Mutations in a nanobody modelled against a Streptomyces DUF3291 protein

The target was a DUF3291 domain-containing protein from Streptomyces: MRQTIVRSPWQPGPRTGTSDGPALVSVTDFTADTFRQSWSVALAGLRLRRTWPVTPGAIGLWLWADPMRRRSGSVSVWTDEERLGEFIGRSDHVQIMRAHRGRGLLRSTAWESERFDMAGAWAHAHRFITEEHS

The starting binder was this nanobody, numbered sequentially along its chain: ELQLVESGGGLVQAGGSLTVSCAASGFTFSNYHMGWSRQAPGKERELVAGIAYAGFTLYADTVKGRFTISRDNAKNTLYLQMNSLKPEDTAMYYCARLLTFDRNAGRNAYWGQGTQVTVSG

This is the structural model for those sequences.
């Protein structure tokens, strides 16, 4: 299988560091109906990324894309589910999601880790992102 | 404390319609993906419909065009309108808070107690 996933550098949040404590990892995967809409989602993701240093409870973020398949999304890491929920409800995030509703397909997943492992988190997210559905 | 309470199940004739609802409490409802799963006797639980916090919807192929999921964030309530019901739709229907929003997603969700829908006919 060809690997066409492009990943951003890790973007730290305020809770980034050497902590081996519990974490929640969240993956989003959006397949846009058109390349224009895929570009729109990618740009929105870059704007959200700029807020990461001040996003409460955030440990960090990767953005990812598969431009040839009009797919893009994020892998975000949080101290807990409540902090993820607060980000989900944040007005800028809501506006981005509403702008793309009906213009593509959303997939997402999340899991908890007792001990955060950056390489392991990406490996798990990458499997979800590249998993074929029959 | 997190609670999901389903209601509106019952007996209905094939071809009929039924709305089930789910009252949610103990969390910020508007921030979560929600869904309806069902489990018929002897079968595995399957996600039949999902609605994202921003209103993206998904449906299992077996119910697409017949079922409509909706949410009322002001009332913390999730709905499933089921039209053109078939005997094959007979199942226990569960309200779920989803961690995975994917048409083929399995588990990683909180579940209610369920409401029985029985389609005769």
């Amino acid at each position: 299988m060809r690997q066409t996933i492009v990943r951003s550098p890790w973007q730290p949040g305020p809770r980034t560091g050497t902590s081996d404590g519990p974490a929640l990892v969240s993956v989003t995967d959006f397949t846009a109906d058109t390349f224009r809409q895929s570009w729109s989602v990618a740009l929105a993701g870059l704007r959200l990324r700029r807020t990461w240093p001040v996003t409460p409870g955030a440990i960090g973020l990767w953005l990812w894309a598969d431009p040839m398949r009009r797919r893009s999304g994020s892998v975000s890491v949080w101290t807990d589910e409540e902090r993820l929920g607060e980000f989900i409800g944040r007005s800028d995030h809501v506006q981005i999601m509403r702008a793309h509703r009906g213009r593509g397909l959303l997939r997402s997943t999340a899991w908890e880790s007792e001990r955060f492992d950056m390489a392991g988190a990406w490996a798990h997210a990458h499997r979800f992102i590249t998993e074929e559905h029959s | 404390e997190l609670q999901l309470v389903e209601s509106g199940g019952g007996l209905v004739q094939a071809g009929g319609s039924l709305t089930v609802s789910c009252a949610a409490s103990g969390f910020t409802f508007s921030n979560y993906h929600m869904g309806w799963s069902r489990q018929a006797p002897g079968k595995e639980r399957e996600l039949v419909a999902g609605i994202a916090y921003a209103g993206f919807t998904l449906y299992a192929d077996t119910v697409k065009g017949r079922f409509t999921i909706s949410r009322d964030n002001a009332k913390n309530t999730l709905y499933l309108q089921m039209n053109s019901l078939k005997p094959e739709d007979t199942a226990m229907y569960y309200c779920a808070r989803l961690l995975t929003f994917d048409r083929n997603a399995g588990r990683n969700a909180y579940w209610g107690q369920g409401t029985q829908v029985t389609v005769s006919g």

All structures were computed, and every binding outcome was a prediction from scoring a modelled interface, with nothing measured.

The first design carried N31K, and its predicted affinity was far lower than that of the starting nanobody. N31, in CDR1, had rested against the target's helical G85 and hydrogen-bonded to its backbone. With lysine, the nanobody could not be placed reliably. A short amide probably suited this close approach to the main chain better than a long, charged side chain.

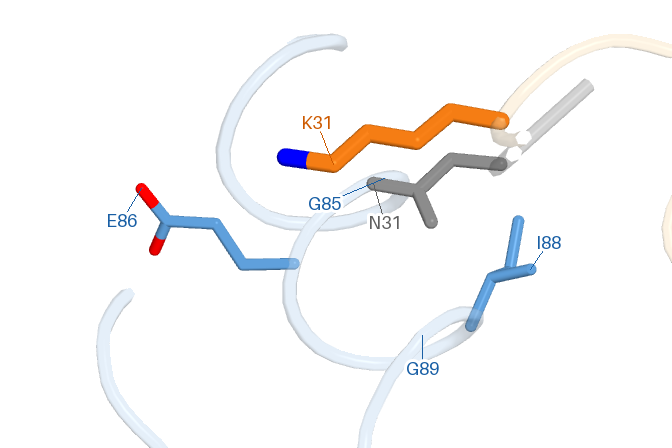
N31K near target G85, E86, I88 and G89, with the old side chain in gray, the new one in orange and target residues in blue. Each close-up shows one of several predicted models, with close polar atoms joined by dashes; the text goes by what most predictions agree on, which may be fewer bonds.

D102G+N104P, in CDR3, was predicted to impair binding severely. D102 had lain against target R107 and formed a salt bridge with it, while N104 only grazed target H133. No dependable complex emerged. Glycine removed the charge pair and proline may have distorted the loop, but their effects could not be separated.

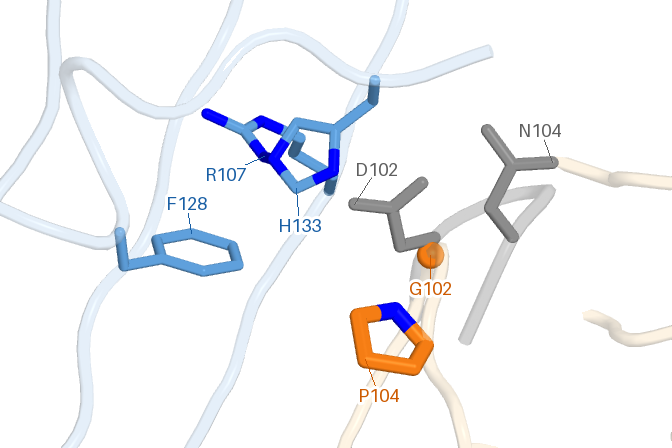
D102G+N104P with target R107, F128 and H133.

Y53F, in CDR2, was far inferior by the score. The tyrosine had nestled against target I88, H93 and M97. Phenylalanine lacks only the hydroxyl, for which no hydrogen bond had been seen, so the contacts did not explain why the binding mode became uncertain.

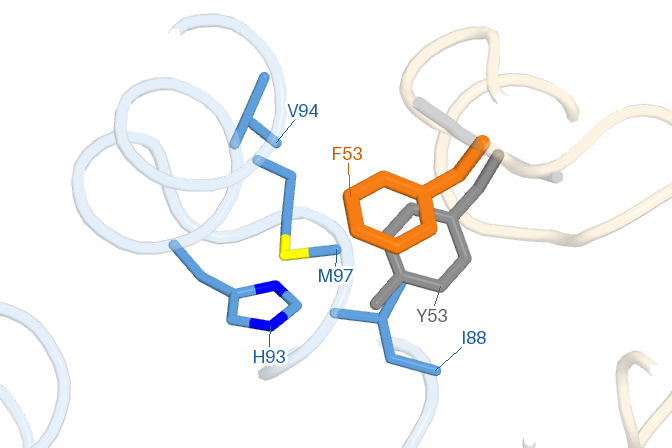
Y53F beside target I88, H93, V94 and M97.

With F101N, predicted affinity was much lower. This CDR3 residue had laid its ring on target L106 while its backbone hydrogen-bonded to that of S108, in a target strand. The mutant had no convincing placement. Asparagine could in principle keep the backbone bond, which pointed to lost hydrophobic packing as the likelier cause.

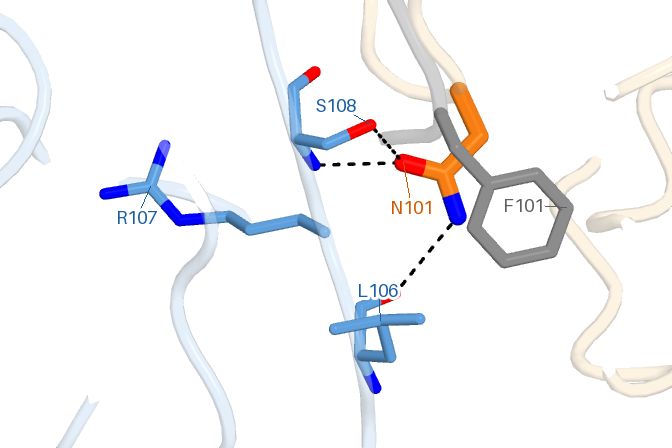
F101N alongside target L106, R107 and S108.

Y53W+A54E was predicted to impair binding greatly. Next to Y53 in CDR2, A54 had touched target M97 and made a backbone hydrogen bond to target R101. A larger ring and a charged side chain may have crowded this largely nonpolar patch, although there was no trustworthy model in which to check.

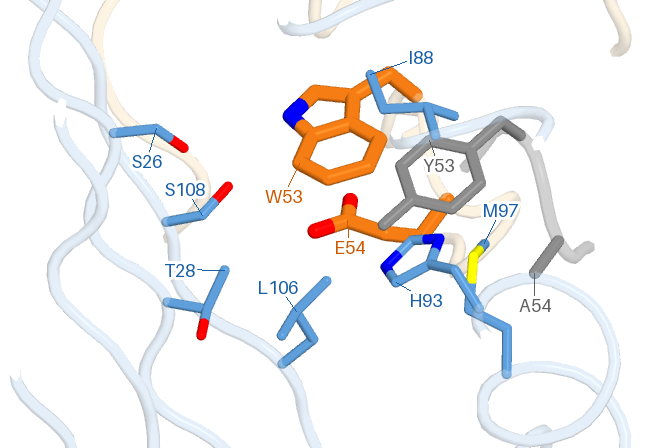
Y53W+A54E with target residues including I88, H93, M97 and L106.

The design with Y32D+G55W+R97N was also far inferior by the score, leaving the starting sequence as the working design. Y32 in CDR1 had leaned on target E81, R97 in CDR3 had formed a salt bridge with it, and G55 in CDR2 had just brushed target R101. The mutant's position was unresolved. Removing the glutamate's positive partner while putting an aspartate nearby was plausibly costly, but no single mutation could be blamed.

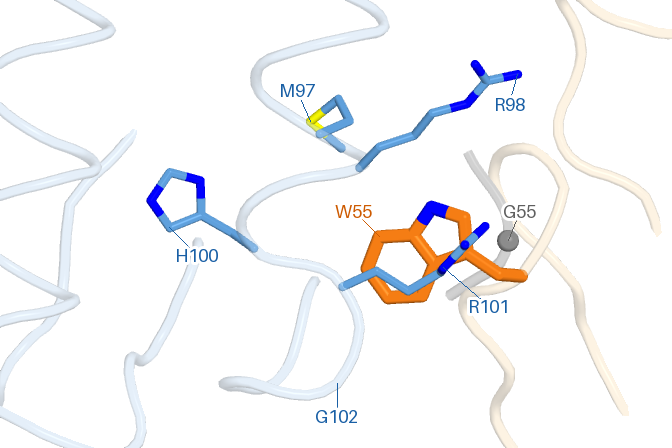
G55W laid onto the earlier design's pose, with target M97, R98, H100, R101 and G102.

Y53T+F101Y was predicted to improve binding and became the working design. T53 kept the contact with target I88 but gave up those with H93 and M97. Y101 did what the phenylalanine had done, covering target L106 and pairing with the S108 backbone. The compact threonine may have let the nanobody settle more comfortably against the helical surface, though this design alone could not assign the gain to either mutation.

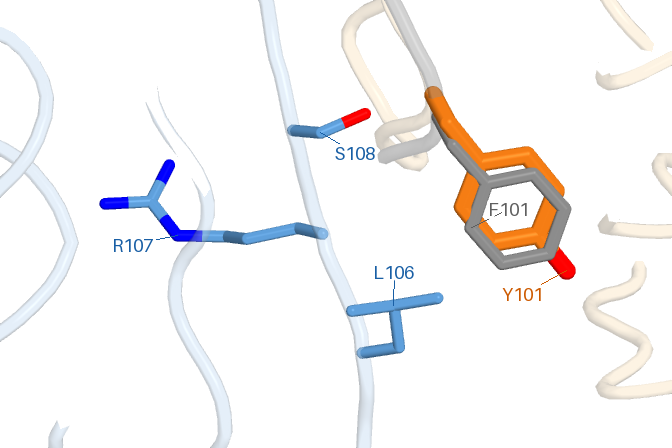
F101Y next to target L106, R107 and S108.

On that background, L99H+T100S+Y101F gave a much lower predicted affinity. In CDR3, L99 had lightly touched target E81 and the strand from S108 to A110, T100 had both packed against and hydrogen-bonded to target T109, and Y101 had covered target L106. No reliable arrangement was found. Although serine kept a hydroxyl and phenylalanine a ring, the combined changes in shape and polarity may have spoiled the fit along the strand.

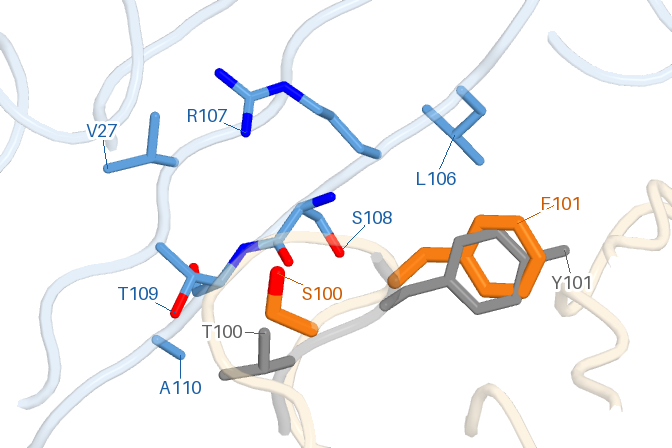
T100S+Y101F laid onto the earlier design's pose, with target V27 and L106 through A110.

F56H+R97F was predicted to impair binding sharply. F56, in CDR2, had sat among target F30, M97, H100, R101 and L106, and R97 had paired with target E81. Histidine offered a smaller, more polar ring, and phenylalanine could form no salt bridge. Either change could have accounted for the lack of a well-defined complex.

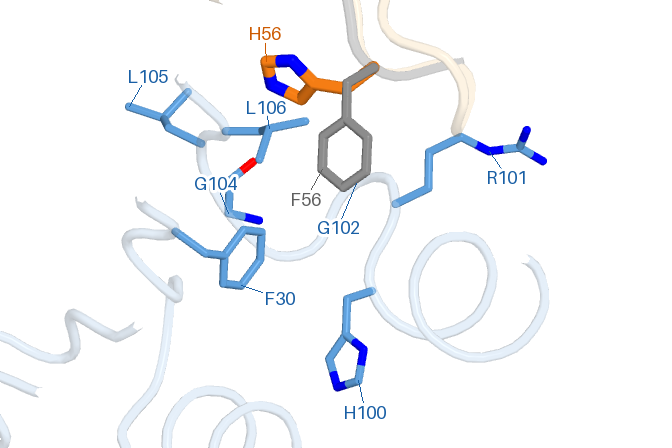
F56H laid onto the earlier design's pose, with target residues including F30, H100, R101 and L106.

N104G alone was superior by the score and joined Y53T+F101Y in the working design. Neither asparagine nor glycine held a steady target contact at this CDR3 position, but elsewhere the binder's Y32 gained packing against target G85. The effect was presumably indirect, perhaps because glycine allowed the loop a more favorable backbone conformation.

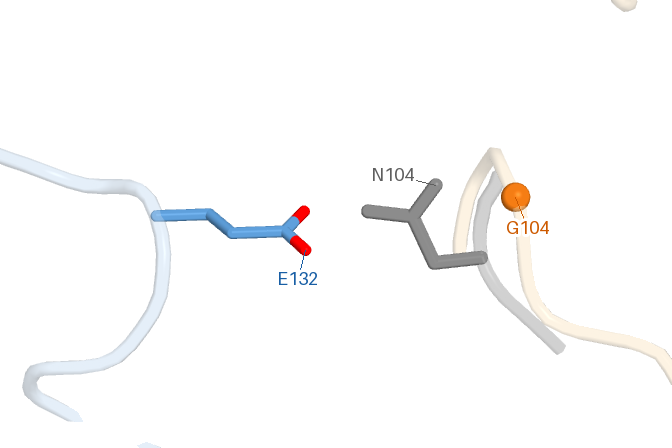
N104G with target E132.

The reversion T53Y made predicted affinity far lower. Tyrosine again reached target H93 and M97 as well as I88, and the binder's Y32 and H33 gained hydrogen bonds to target E81 and S108, respectively. However, Y32 came off target G85, and CDR3 lost the hydrogen bonds from N108 to the target A110 backbone and from Y110 to target E81. This isolated threonine as the preferred residue in this background. The larger ring seemed to shift the nanobody, gaining local packing at the expense of more valuable contacts farther away.

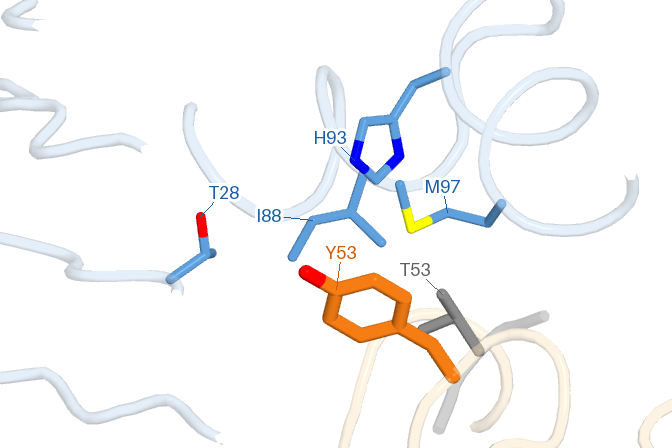
T53Y among target T28, I88, H93 and M97.

A52L+T100H+Y101N was far inferior to the working design by the score. A52, in CDR2, had only skimmed target L106, while T100 and Y101 had engaged the target strand from L106 to T109. The mutant could not be positioned with confidence. Losing the ring echoed F101N, though the added bulk of leucine and histidine may also have contributed.

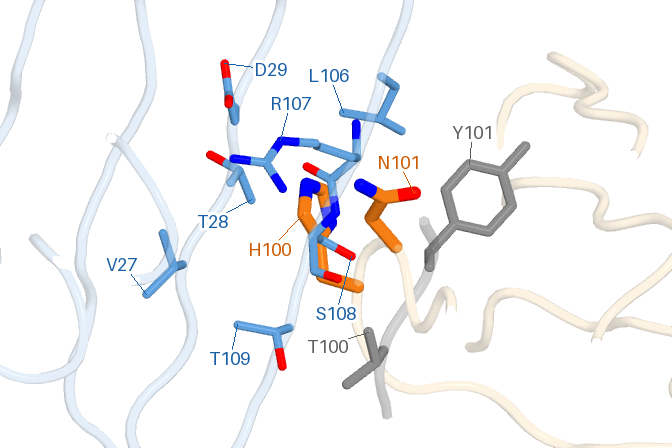
T100H+Y101N laid onto the earlier design's pose, with target V27 through D29 and L106 through T109.

The double reversion T53Y+Y101F was predicted to impair binding heavily. F101 kept the contacts with target L106 and S108, and Y53 again spread over target I88, H93 and M97. The binder's H33 regained its bond to target S108, but its Y32, N108 and Y110 suffered the same losses as with T53Y alone. That repetition suggested position 53 was the main cause, and said little about the hydroxyl of Y101.

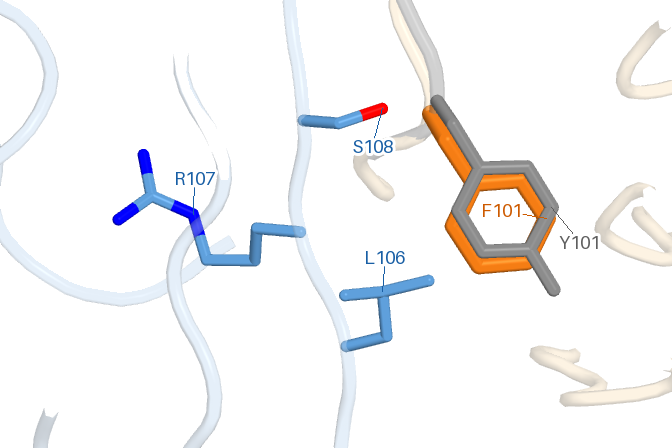
Y101F beside target L106, R107 and S108.

For F56E, predicted affinity was much lower, and the working design again stayed unchanged. The ring had occupied the site lined by target F30, M97, H100, R101 and L106, whereas glutamate yielded no credible complex. Even with an arginine nearby, the site appeared to need a hydrophobic surface, and stripping water from a carboxylate there was probably expensive.

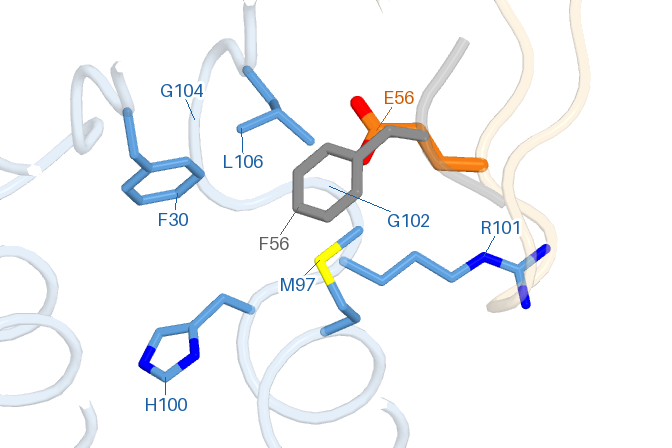
F56E with target residues including F30, M97, H100, R101 and L106.

T53Y+G55W+A105S had a higher predicted affinity than the working design and was kept. Where G55 had scarcely reached target R101, tryptophan lay across V94, M97, R98 and R101, a surface whose nonpolar side chains and long arginine stems suited a broad ring. Y53 kept threonine's contact with target I88 and added V94 and M97, without returning to H93. The binder's A54 lost its contacts with target M97 and R101, and F56 lost target H100, but this time the hydrogen bonds from binder N108 and Y110 survived. Position 105 in CDR3 made no lasting contact before or after. W55 may have both extended the interface and let Y53 sit differently, although none of these mutations was isolated as the cause.

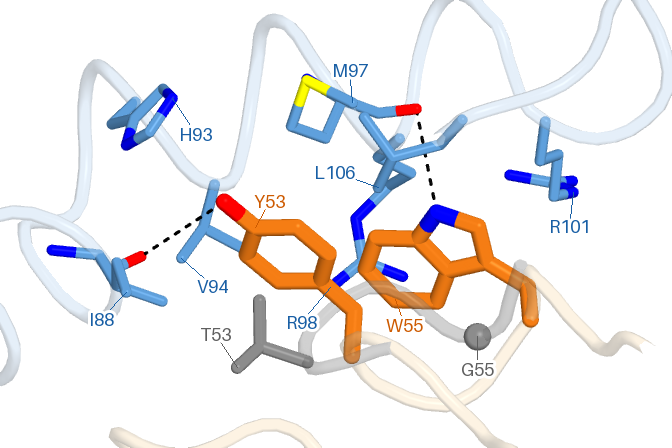
T53Y+G55W with target I88, H93, V94, M97, R98, R101 and L106.

That design was the best overall, far superior to the start by the score and with a confidently modelled interface. With position 53 back to tyrosine, it carried G55W+F101Y+N104G+A105S: ELQLVESGGGLVQAGGSLTVSCAASGFTFSNYHMGWSRQAPGKERELVAGIAYAWFTLYADTVKGRFTISRDNAKNTLYLQMNSLKPEDTAMYYCARLLTYDRGSGRNAYWGQGTQVTVSG

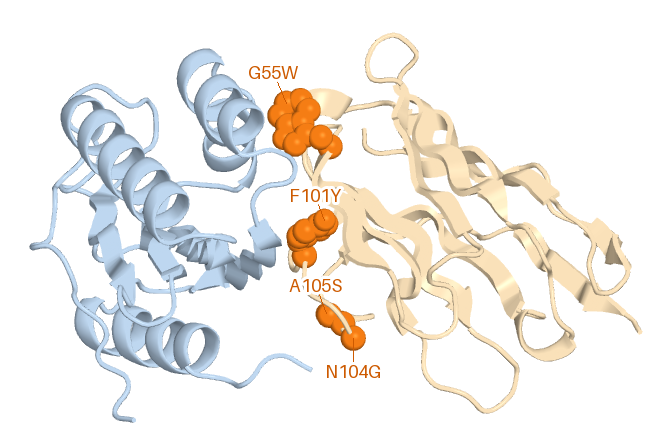
The whole final complex, with the target in pale blue, the binder in pale orange and side chains that differ from the start as orange spheres.

Taken together, the predictions favored a binder with aromatic CDR2 residues on the surface around target M97: F56 beside target F30 and L106, and W55 with Y53 across target I88, V94 and R98. Position 53 depended on its context, since threonine was preferred until tyrosine came with G55W+A105S. Along the target strand, the favored CDR3 had an aromatic ring at 101 over L106, T100 against T109, an acidic D102 opposite R107, and backbone bonds to S108 and A110, with a flexible glycine at 104. Around target E81 and G85, it was accompanied by the short amide of N31, the rings of Y32 and Y110, and the positive charge of R97.

The predictions disfavored lysine at binder position 31, phenylalanine at 53, and polar or charged replacements for the rings at 56 and 101. Designs that removed the salt bridge of R97 or D102 also fared poorly, though always with other mutations present. Added bulk was favored only where the CDR3 hydrogen bonds to target A110 and E81 stayed intact.